# Shaping a minibinder for a YchJ-like NTF2-like domain

The starting design is a 64-residue minibinder that lays its first two helices across the strands of its target and against an adjoining loop. The target is a YchJ-like middle NTF2-like domain-containing protein from Pseudomonadota.

Starting design: SEEAVKFVVDRAFAFFNDPDASEEEKASYREVLEELVREYDEAGGEKSENQRRYIRQARELLAQ

Target: MLLCPCGSQNTYEKCCGLYLDSHQMPQTPEQLMRSRYTAYSLGKIEYIKCTMKGKALIGFNEFEAAQWAKRVKWIDLKVIKSEIPATNVGFVEFAARFSEQNQMQLIHEVSEFHKENGRWYYVCGVHKPNLNKIPKLQVARNAPCPCGSGKKFKNCHAK

Computed backbone of the complex, before any changes:
Amino acid sequence: MLLCPCGSQNTYEKCCGLYLDSHQMPQTPEQLMRSRYTAYSLGKIEYIKCTMKGKALIGFNEFEAAQWAKRVKWIDLKVIKSEIPATNVGFVEFAARFSEQNQMQLIHEVSEFHKENGRWYYVCGVHKPNLNKIPKLQVARNAPCPCGSGKKFKNCHAK
Amino acid sequence: SEEAVKFVVDRAFAFFNDPDASEEEKASYREVLEELVREYDEAGGEKSENQRRYIRQARELLAQ
């Protein structure tokens, strides 16, 4: 059994697979956010679209999202903080690393979620002040991959 | 946390004053503020001065 791509340390089938394959509804903003991350990593763009509302959905281009999902190699996801200040609104702060065109990049975002008709939706995200300059070194293609796989970068997240 | 409450109130303020925001978006944030205020009113225990201030701002937005 494979671990879930979202980094929860649970198996896929007992984690994001519940939402992506078994069509159960995420019960928290964090579960939804992790499932959307995993959906991107698997190219399940319809799930991404169906779990959005508001400005996020208005600006969403399904074809461009699919193309981007194919180019990106996700390295890891770290959920930093999750809060539900009221029954129908929540926030998840996360950092996600990925490789695109052999360059490692970071998304550090606070995502906003609303609960409507018993379901959680992604509404928008706000990027934290730029910390991208901290890891400025390019990862050499023959160096160990930063994901901890033990493979060279060129054979793991730099393909 | 009181930072999360502030964040919600600030987001609602931005949407209520955004001429490009849809009626659906404004209605969604109105529901969020209503629930936030309701849960604040129903909660027991001490509330910080900042939380009181942010909830007052939420009520003002709802009064528009």

On the binder's first helix, Phe7 and Val8 rest on target Phe91, while Arg11 pairs with target Glu112. The second helix crosses target His114 and Val89, then follows the target loop from Pro85 to Asn88. Between the helices, binder Asp18 forms a salt bridge with target Lys55.

All structures and outcomes here are computed predictions, untested by experiment. Each round mutates the working design, the highest-ranked variant so far.

## Round 1

What happens when binder Ser1 goes to Gln and Phe7 to Glu? The rank is about the same, so neither is kept. At the binder's tip, a hydrogen bond to target Glu83 gives way to one with the backbone of Ile84. Glu7 still lies against target Phe91, suggesting that this contact does not require an aromatic ring.

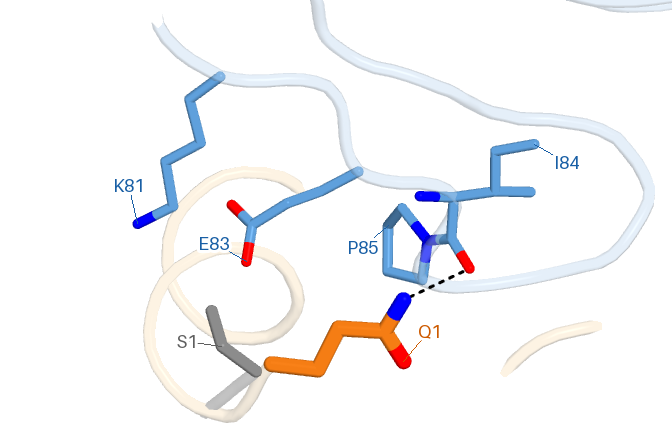
Ser1 to Gln near target Lys81, Glu83, Ile84 and Pro85, with the old side chain gray, the new one orange and target residues blue. The close-ups each come from a single predicted structure, whose polar contacts are dashed; the description keeps to bonds found in a majority of the models.

## Round 2

How does Glu31 to Thr, on the second helix, fare? It ranks about level and is set aside. Both residues hydrogen-bond to target Asn88 through their backbone, which probably explains why the side chain matters little.

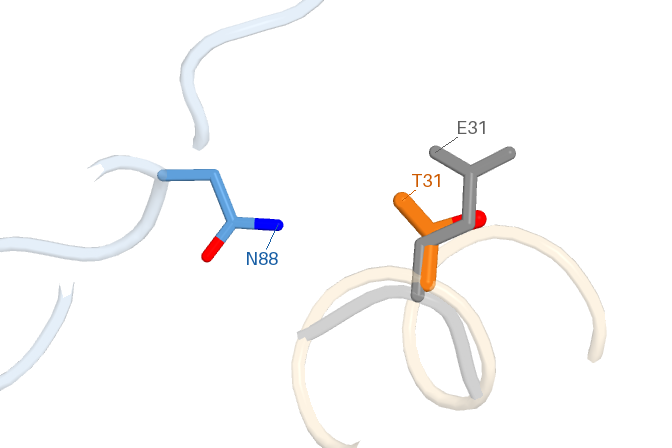
Glu31 to Thr beside target Asn88.

## Round 3

What does Leu36 to Ala do? The variant ranks far lower and is dropped. Leucine reaches from the second helix to cover target Pro85 and Ala86, and with alanine the binder cannot be placed reliably. A lone methyl group is probably too small to fill this nonpolar contact.

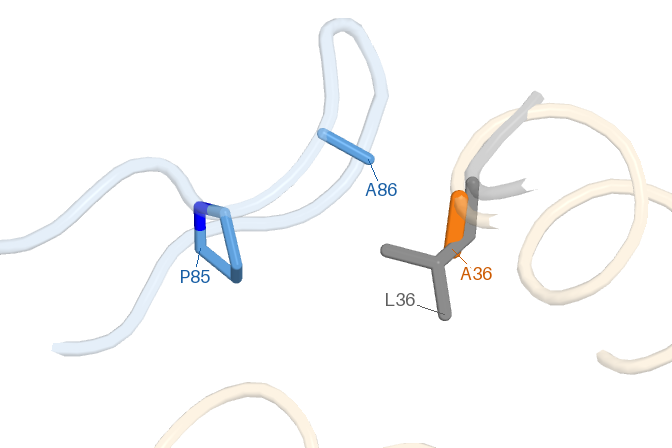
Leu36 to Ala with target Pro85 and Ala86.

## Round 4

Where does Val32 to Asn land? It ranks lower, so valine stays. Val32 nestles against target Val89 and His114, whereas the variant's position is uncertain. Burying a polar amide here may cost hydrogen bonds to water that the target does not replace.

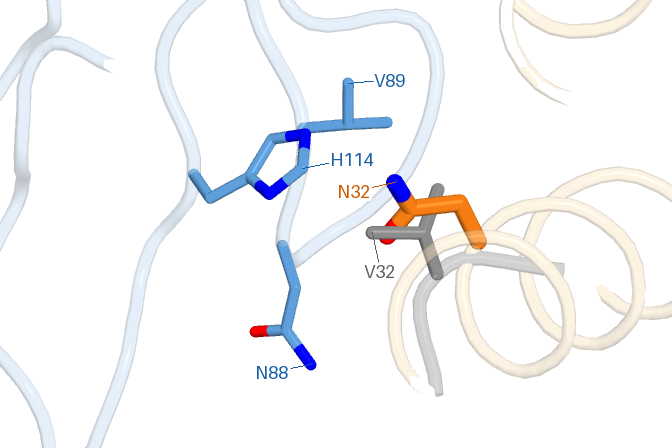
Val32 to Asn among target Asn88, Val89 and His114.

## Round 5

What about Val32 to Ser? This ranks far lower than the working design and is discarded. No dependable arrangement is predicted. Serine is both smaller and more polar than valine, so it would likely cover target Val89 and His114 poorly.

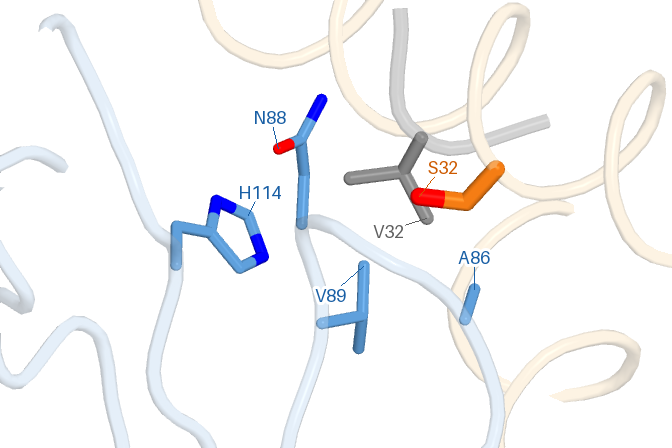
Val32 to Ser with target Ala86, Asn88, Val89 and His114.

## Round 6

How does the first helix take Arg11 to Ser? The design ranks much lower, and arginine is retained. Its long, positive side chain forms a salt bridge with target Glu112. Serine is probably too short to reach that partner, and the variant has no clear placement.

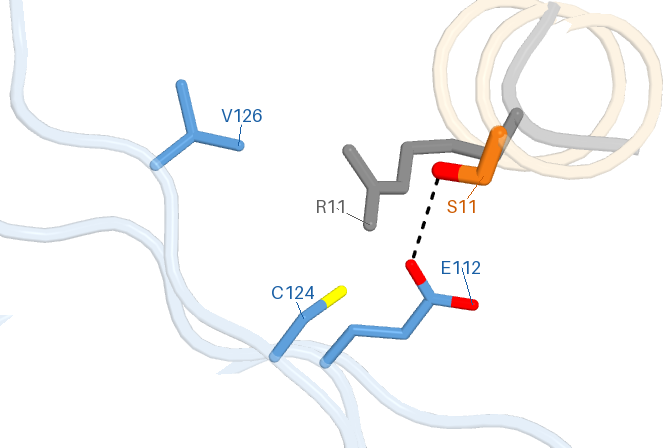
Arg11 to Ser near target Glu112, Cys124 and Val126.

## Round 7

What follows from Asp18 to Pro together with Glu39 to Lys? The pair ranks far lower and is not kept. Asp18 had paired with target Lys55, while Glu39, on the second helix, lay against target Ala86 and Thr87 and hydrogen-bonded to the latter. Proline removes a charge and restricts the binder's loop, and lysine replaces an acceptor with a donor. Either could explain why the variant cannot be positioned with confidence.

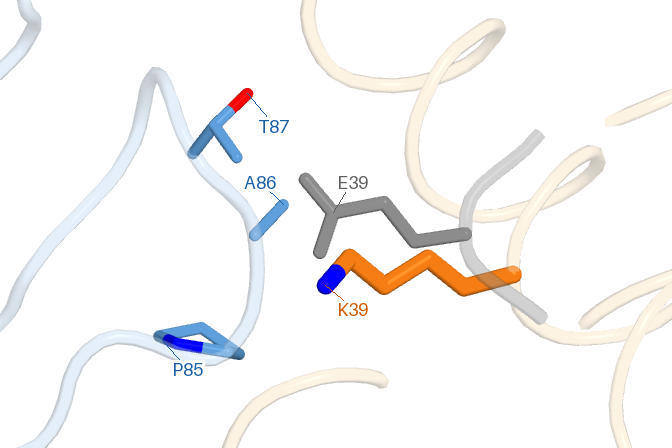
Glu39 to Lys beside target Pro85, Ala86 and Thr87.

## Round 8

What is the effect of Glu35 to Ser? It ranks far higher and becomes the working design. On the second helix, glutamate pressed against target Thr87 and Asn88 and hydrogen-bonded to Thr87. Serine bonds to Asn88 instead. A small polar group may fit beside this loop more easily than a long, charged one.

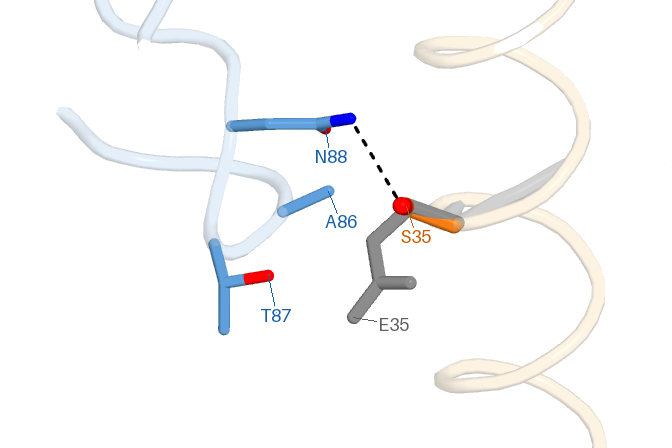
Glu35 to Ser with target Ala86, Thr87 and Asn88.

## Round 9

How do Glu24 to Tyr and Leu36 to Val fare together? They rank lower, and both are left behind. Glu24 only grazed target Lys53, and Tyr24 gains a hydrogen bond to target Glu116. However, Val36 gives up leucine's packing on target Pro85 and merely brushes Ala86 and Val89.

Elsewhere on the same helix, binder Ser28 loses its bond to target His114, and binder Glu39 its packing against target Thr87. The helix may sit less snugly, through either mutation.

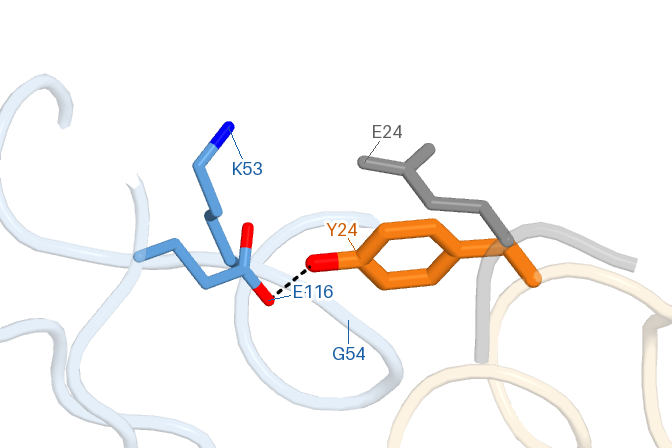
Glu24 to Tyr near target Lys53, Gly54 and Glu116.

## Round 10

What does Val32 to Arg bring? The variant ranks far lower and is rejected. Its placement is unreliable, but a long, charged side chain would plausibly crowd the spot where valine meets target Val89 and His114. Together with asparagine and serine, it suggests a preference for something compact and nonpolar.

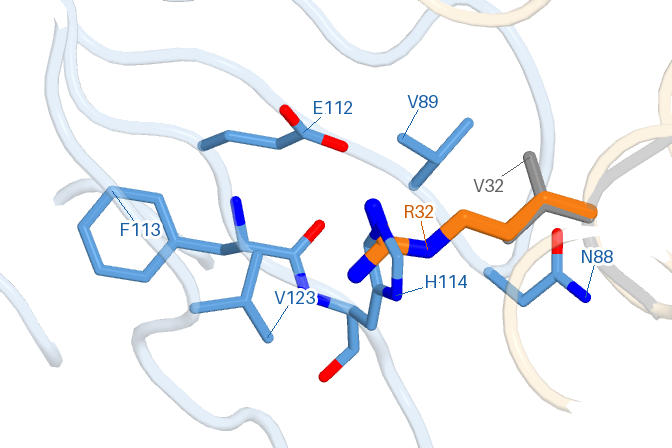
Val32 to Arg, laid onto the earlier design's pose, with target residues including Val89, Glu112 and His114.

## Round 11

Where does Phe7 to Arg land? It ranks much higher and is carried forward alongside Ser35. Phenylalanine rested on target Phe91, while arginine keeps that contact and extends to Val110. Its long hydrocarbon stem probably covers more of the strand surface, and a positive charge can also sit favorably near an aromatic ring.

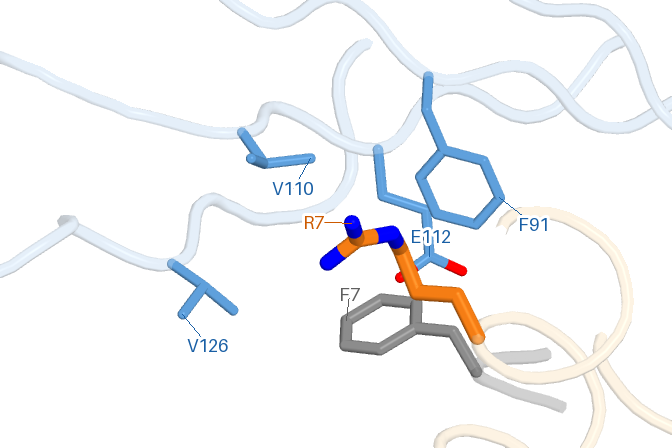
Phe7 to Arg with target Phe91, Val110, Glu112 and Val126.

## Round 12

What happens with Ser35 to Glu plus Leu36 to Ala? The result ranks far lower, so the working design stands. Glu35 resumes its contacts with target Thr87 and Asn88. Ala36 loses target Pro85 and scarcely reaches Ala86. Rounds 3 and 8 suggest that both mutations contribute, although their shares are unknown.

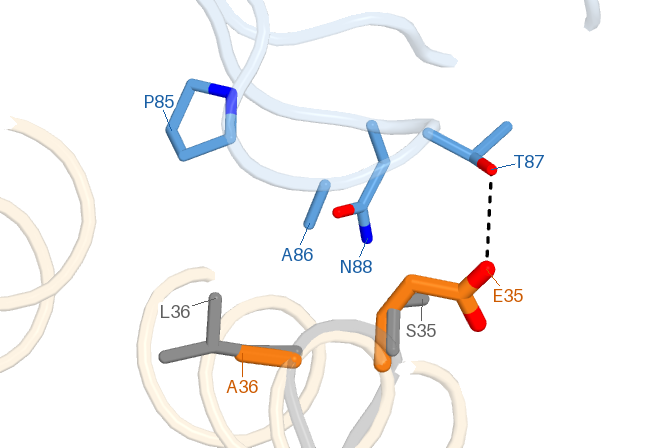
Ser35 to Glu and Leu36 to Ala along target Pro85, Ala86, Thr87 and Asn88.

## Round 13

How does Glu31 to Gln compare? The rank hardly moves, and glutamate remains. The backbone bond to target Asn88 persists without the charge, as it did with threonine. Binder Phe15 also settles against target Lys55, with no evident benefit.

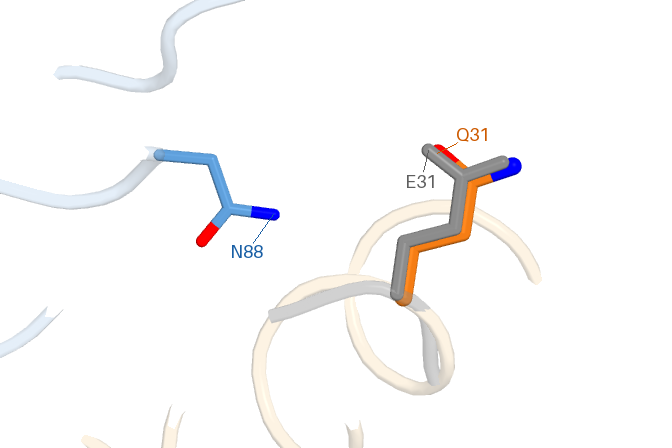
Glu31 to Gln beside target Asn88.

## Round 14

What comes of Tyr29 to Leu with Leu36 to Ala? This combination ranks far lower and is dropped. Tyr29, on the second helix, lay against target Glu112 and His114 and hydrogen-bonded to Glu112, a bond leucine's side chain cannot make. The variant yields no trustworthy arrangement. Since Ala36 was already costly alone, the effect of losing tyrosine cannot be separated out.

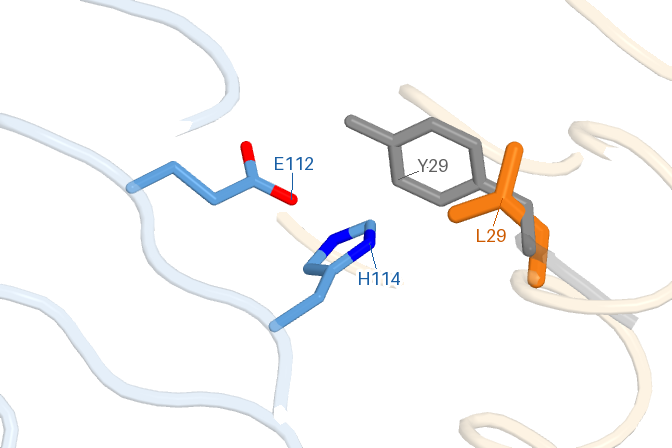
Tyr29 to Leu with target Glu112 and His114.

## Round 15

What does Val5 to Met do on the first helix? It ranks about the same and is not adopted in this round. Either side chain only skims target Pro85, consistent with a position at the rim of the interface. Binder Glu25 picks up a contact with target Gly54.

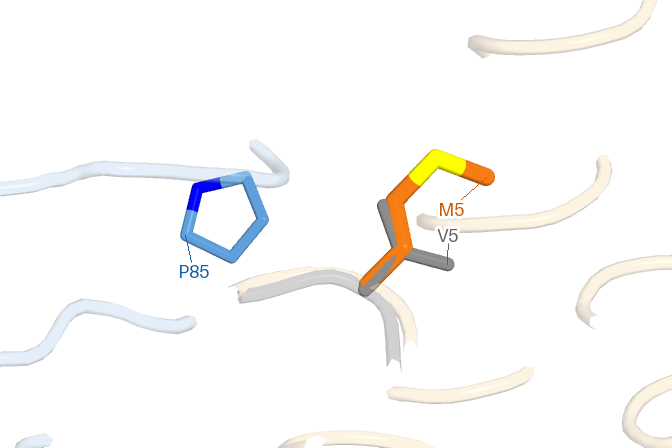
Val5 to Met near target Pro85.

## Round 16

How does Glu39 to Ile fare? It ranks far lower, so glutamate is kept. Glu39 hydrogen-bonds to both the backbone and the side chain of target Thr87. Isoleucine's side chain can do neither, and the binder's position becomes uncertain. This suggests that the loop needs a hydrogen-bond acceptor here, which also fits the lysine variant.

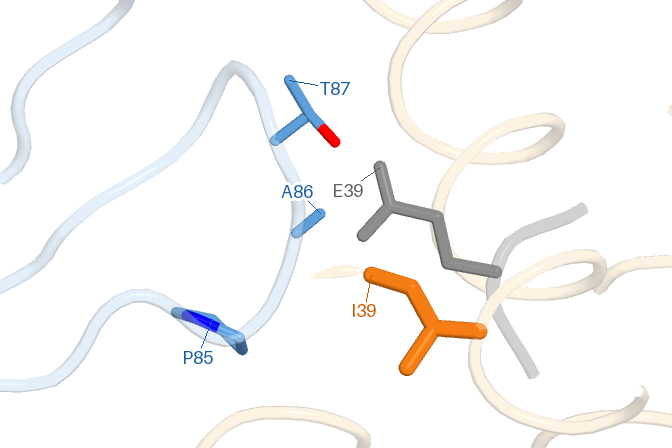
Glu39 to Ile beside target Pro85, Ala86 and Thr87.

## Round 17

What follows from Arg7 to Glu and Tyr40 to Ser? The pair ranks lower and is set aside. Glu7 holds on to target Phe91 but loses Val110, and the salt bridge from binder Glu3 to target Lys81 disappears. Neither residue at position 40, on the second helix, makes lasting contact with the target. The contacts point toward position 7, though Ser40 could affect the binder's own fold.

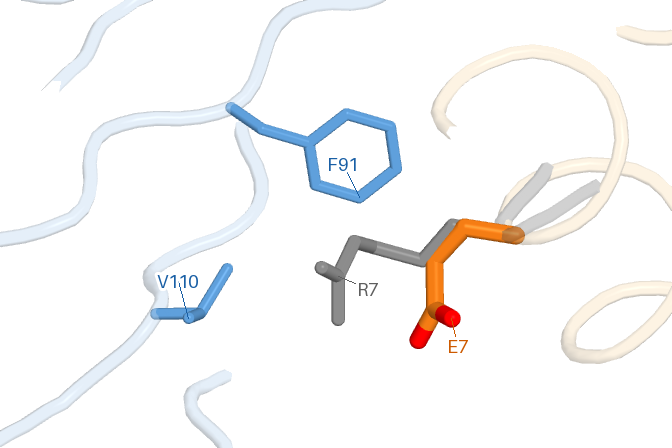
Arg7 to Glu with target Phe91 and Val110.

## Round 18

Where does Val5 to Met with Phe15 to Ser land? The variant ranks higher, and both mutations enter the working design. Met5 still only skims target Pro85. Further along the first helix, Phe15 brushed target Lys55, whereas serine has no regular partner on the target. Binder Arg11 now also packs against target Glu112.

Met5 alone made little difference, which implicates Ser15, by itself or in combination. The contacts of the mutated residues do not explain the gain.

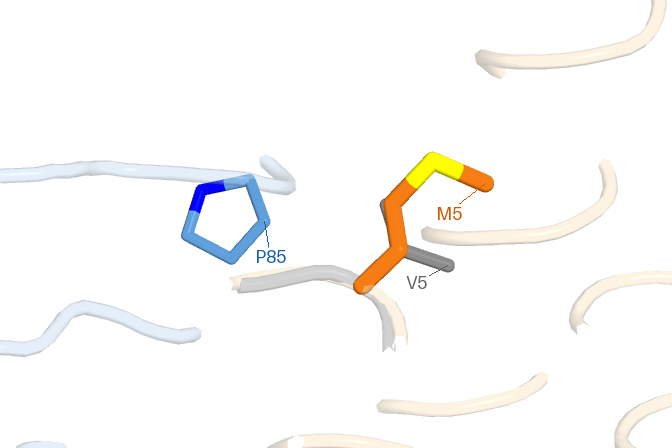
Val5 to Met beside target Pro85.

## Round 19

What is the effect of Arg11 to Asn? The rank is essentially unchanged, and arginine stays. A hydrogen bond to target Glu112 replaces the salt bridge and packing, while binder Val8 loses contact with target Pro85. Compared with serine in round 6, this suggests that reaching Glu112 matters more than carrying a charge, although the surrounding design has changed since then.

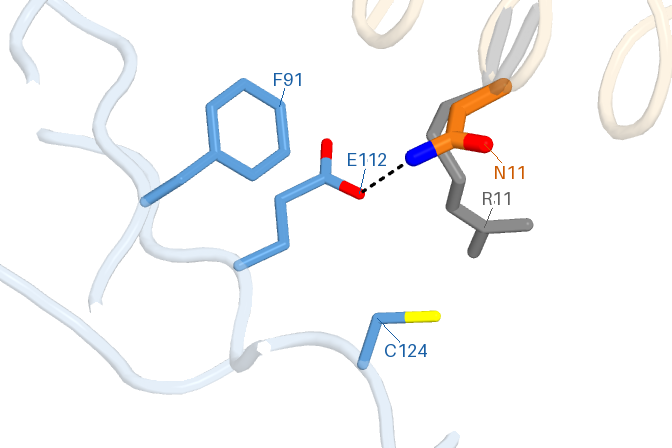
Arg11 to Asn near target Phe91, Glu112 and Cys124.

## The final design

The best design overall is the one from round 18. It carries Val5 to Met, Phe7 to Arg, Phe15 to Ser and Glu35 to Ser, ranks far higher than the start, and has a confidently predicted interface.

Final design: SEEAMKRVVDRAFASFNDPDASEEEKASYREVLESLVREYDEAGGEKSENQRRYIRQARELLAQ

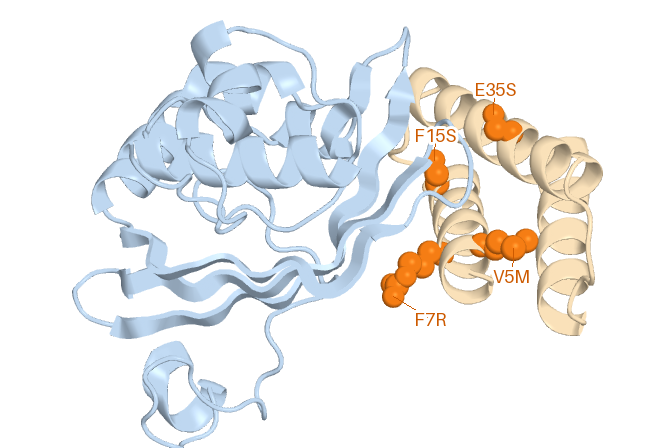
The final complex, with the target pale blue, the binder pale orange and side chains that differ from the start as orange spheres.

## What this target wants from a binder

Along the binder's second helix, the predictions favor nonpolar side chains of matching size: compact Val32 against target Val89 and His114, and longer Leu36 against target Pro85 and Ala86. Beside them, they favor polar partners for the target loop, with small Ser35 bonding to Asn88 and Glu39 to Thr87.

On the first helix, they favor Arg7 spanning target Phe91 and Val110, and a hydrogen-bond donor at position 11 that reaches target Glu112. Binder positions 5 and 31 tolerate the substitutions tried, and position 15 needs no aromatic ring. Binder Val8, Asp18, Ser28 and Tyr29 also sit in the modelled interface, but no round isolates their contributions.

The predictions argue against polar or charged residues at binder position 32, shortening Leu36, glutamate at 35, serine at 11, and giving up the acceptor at 39.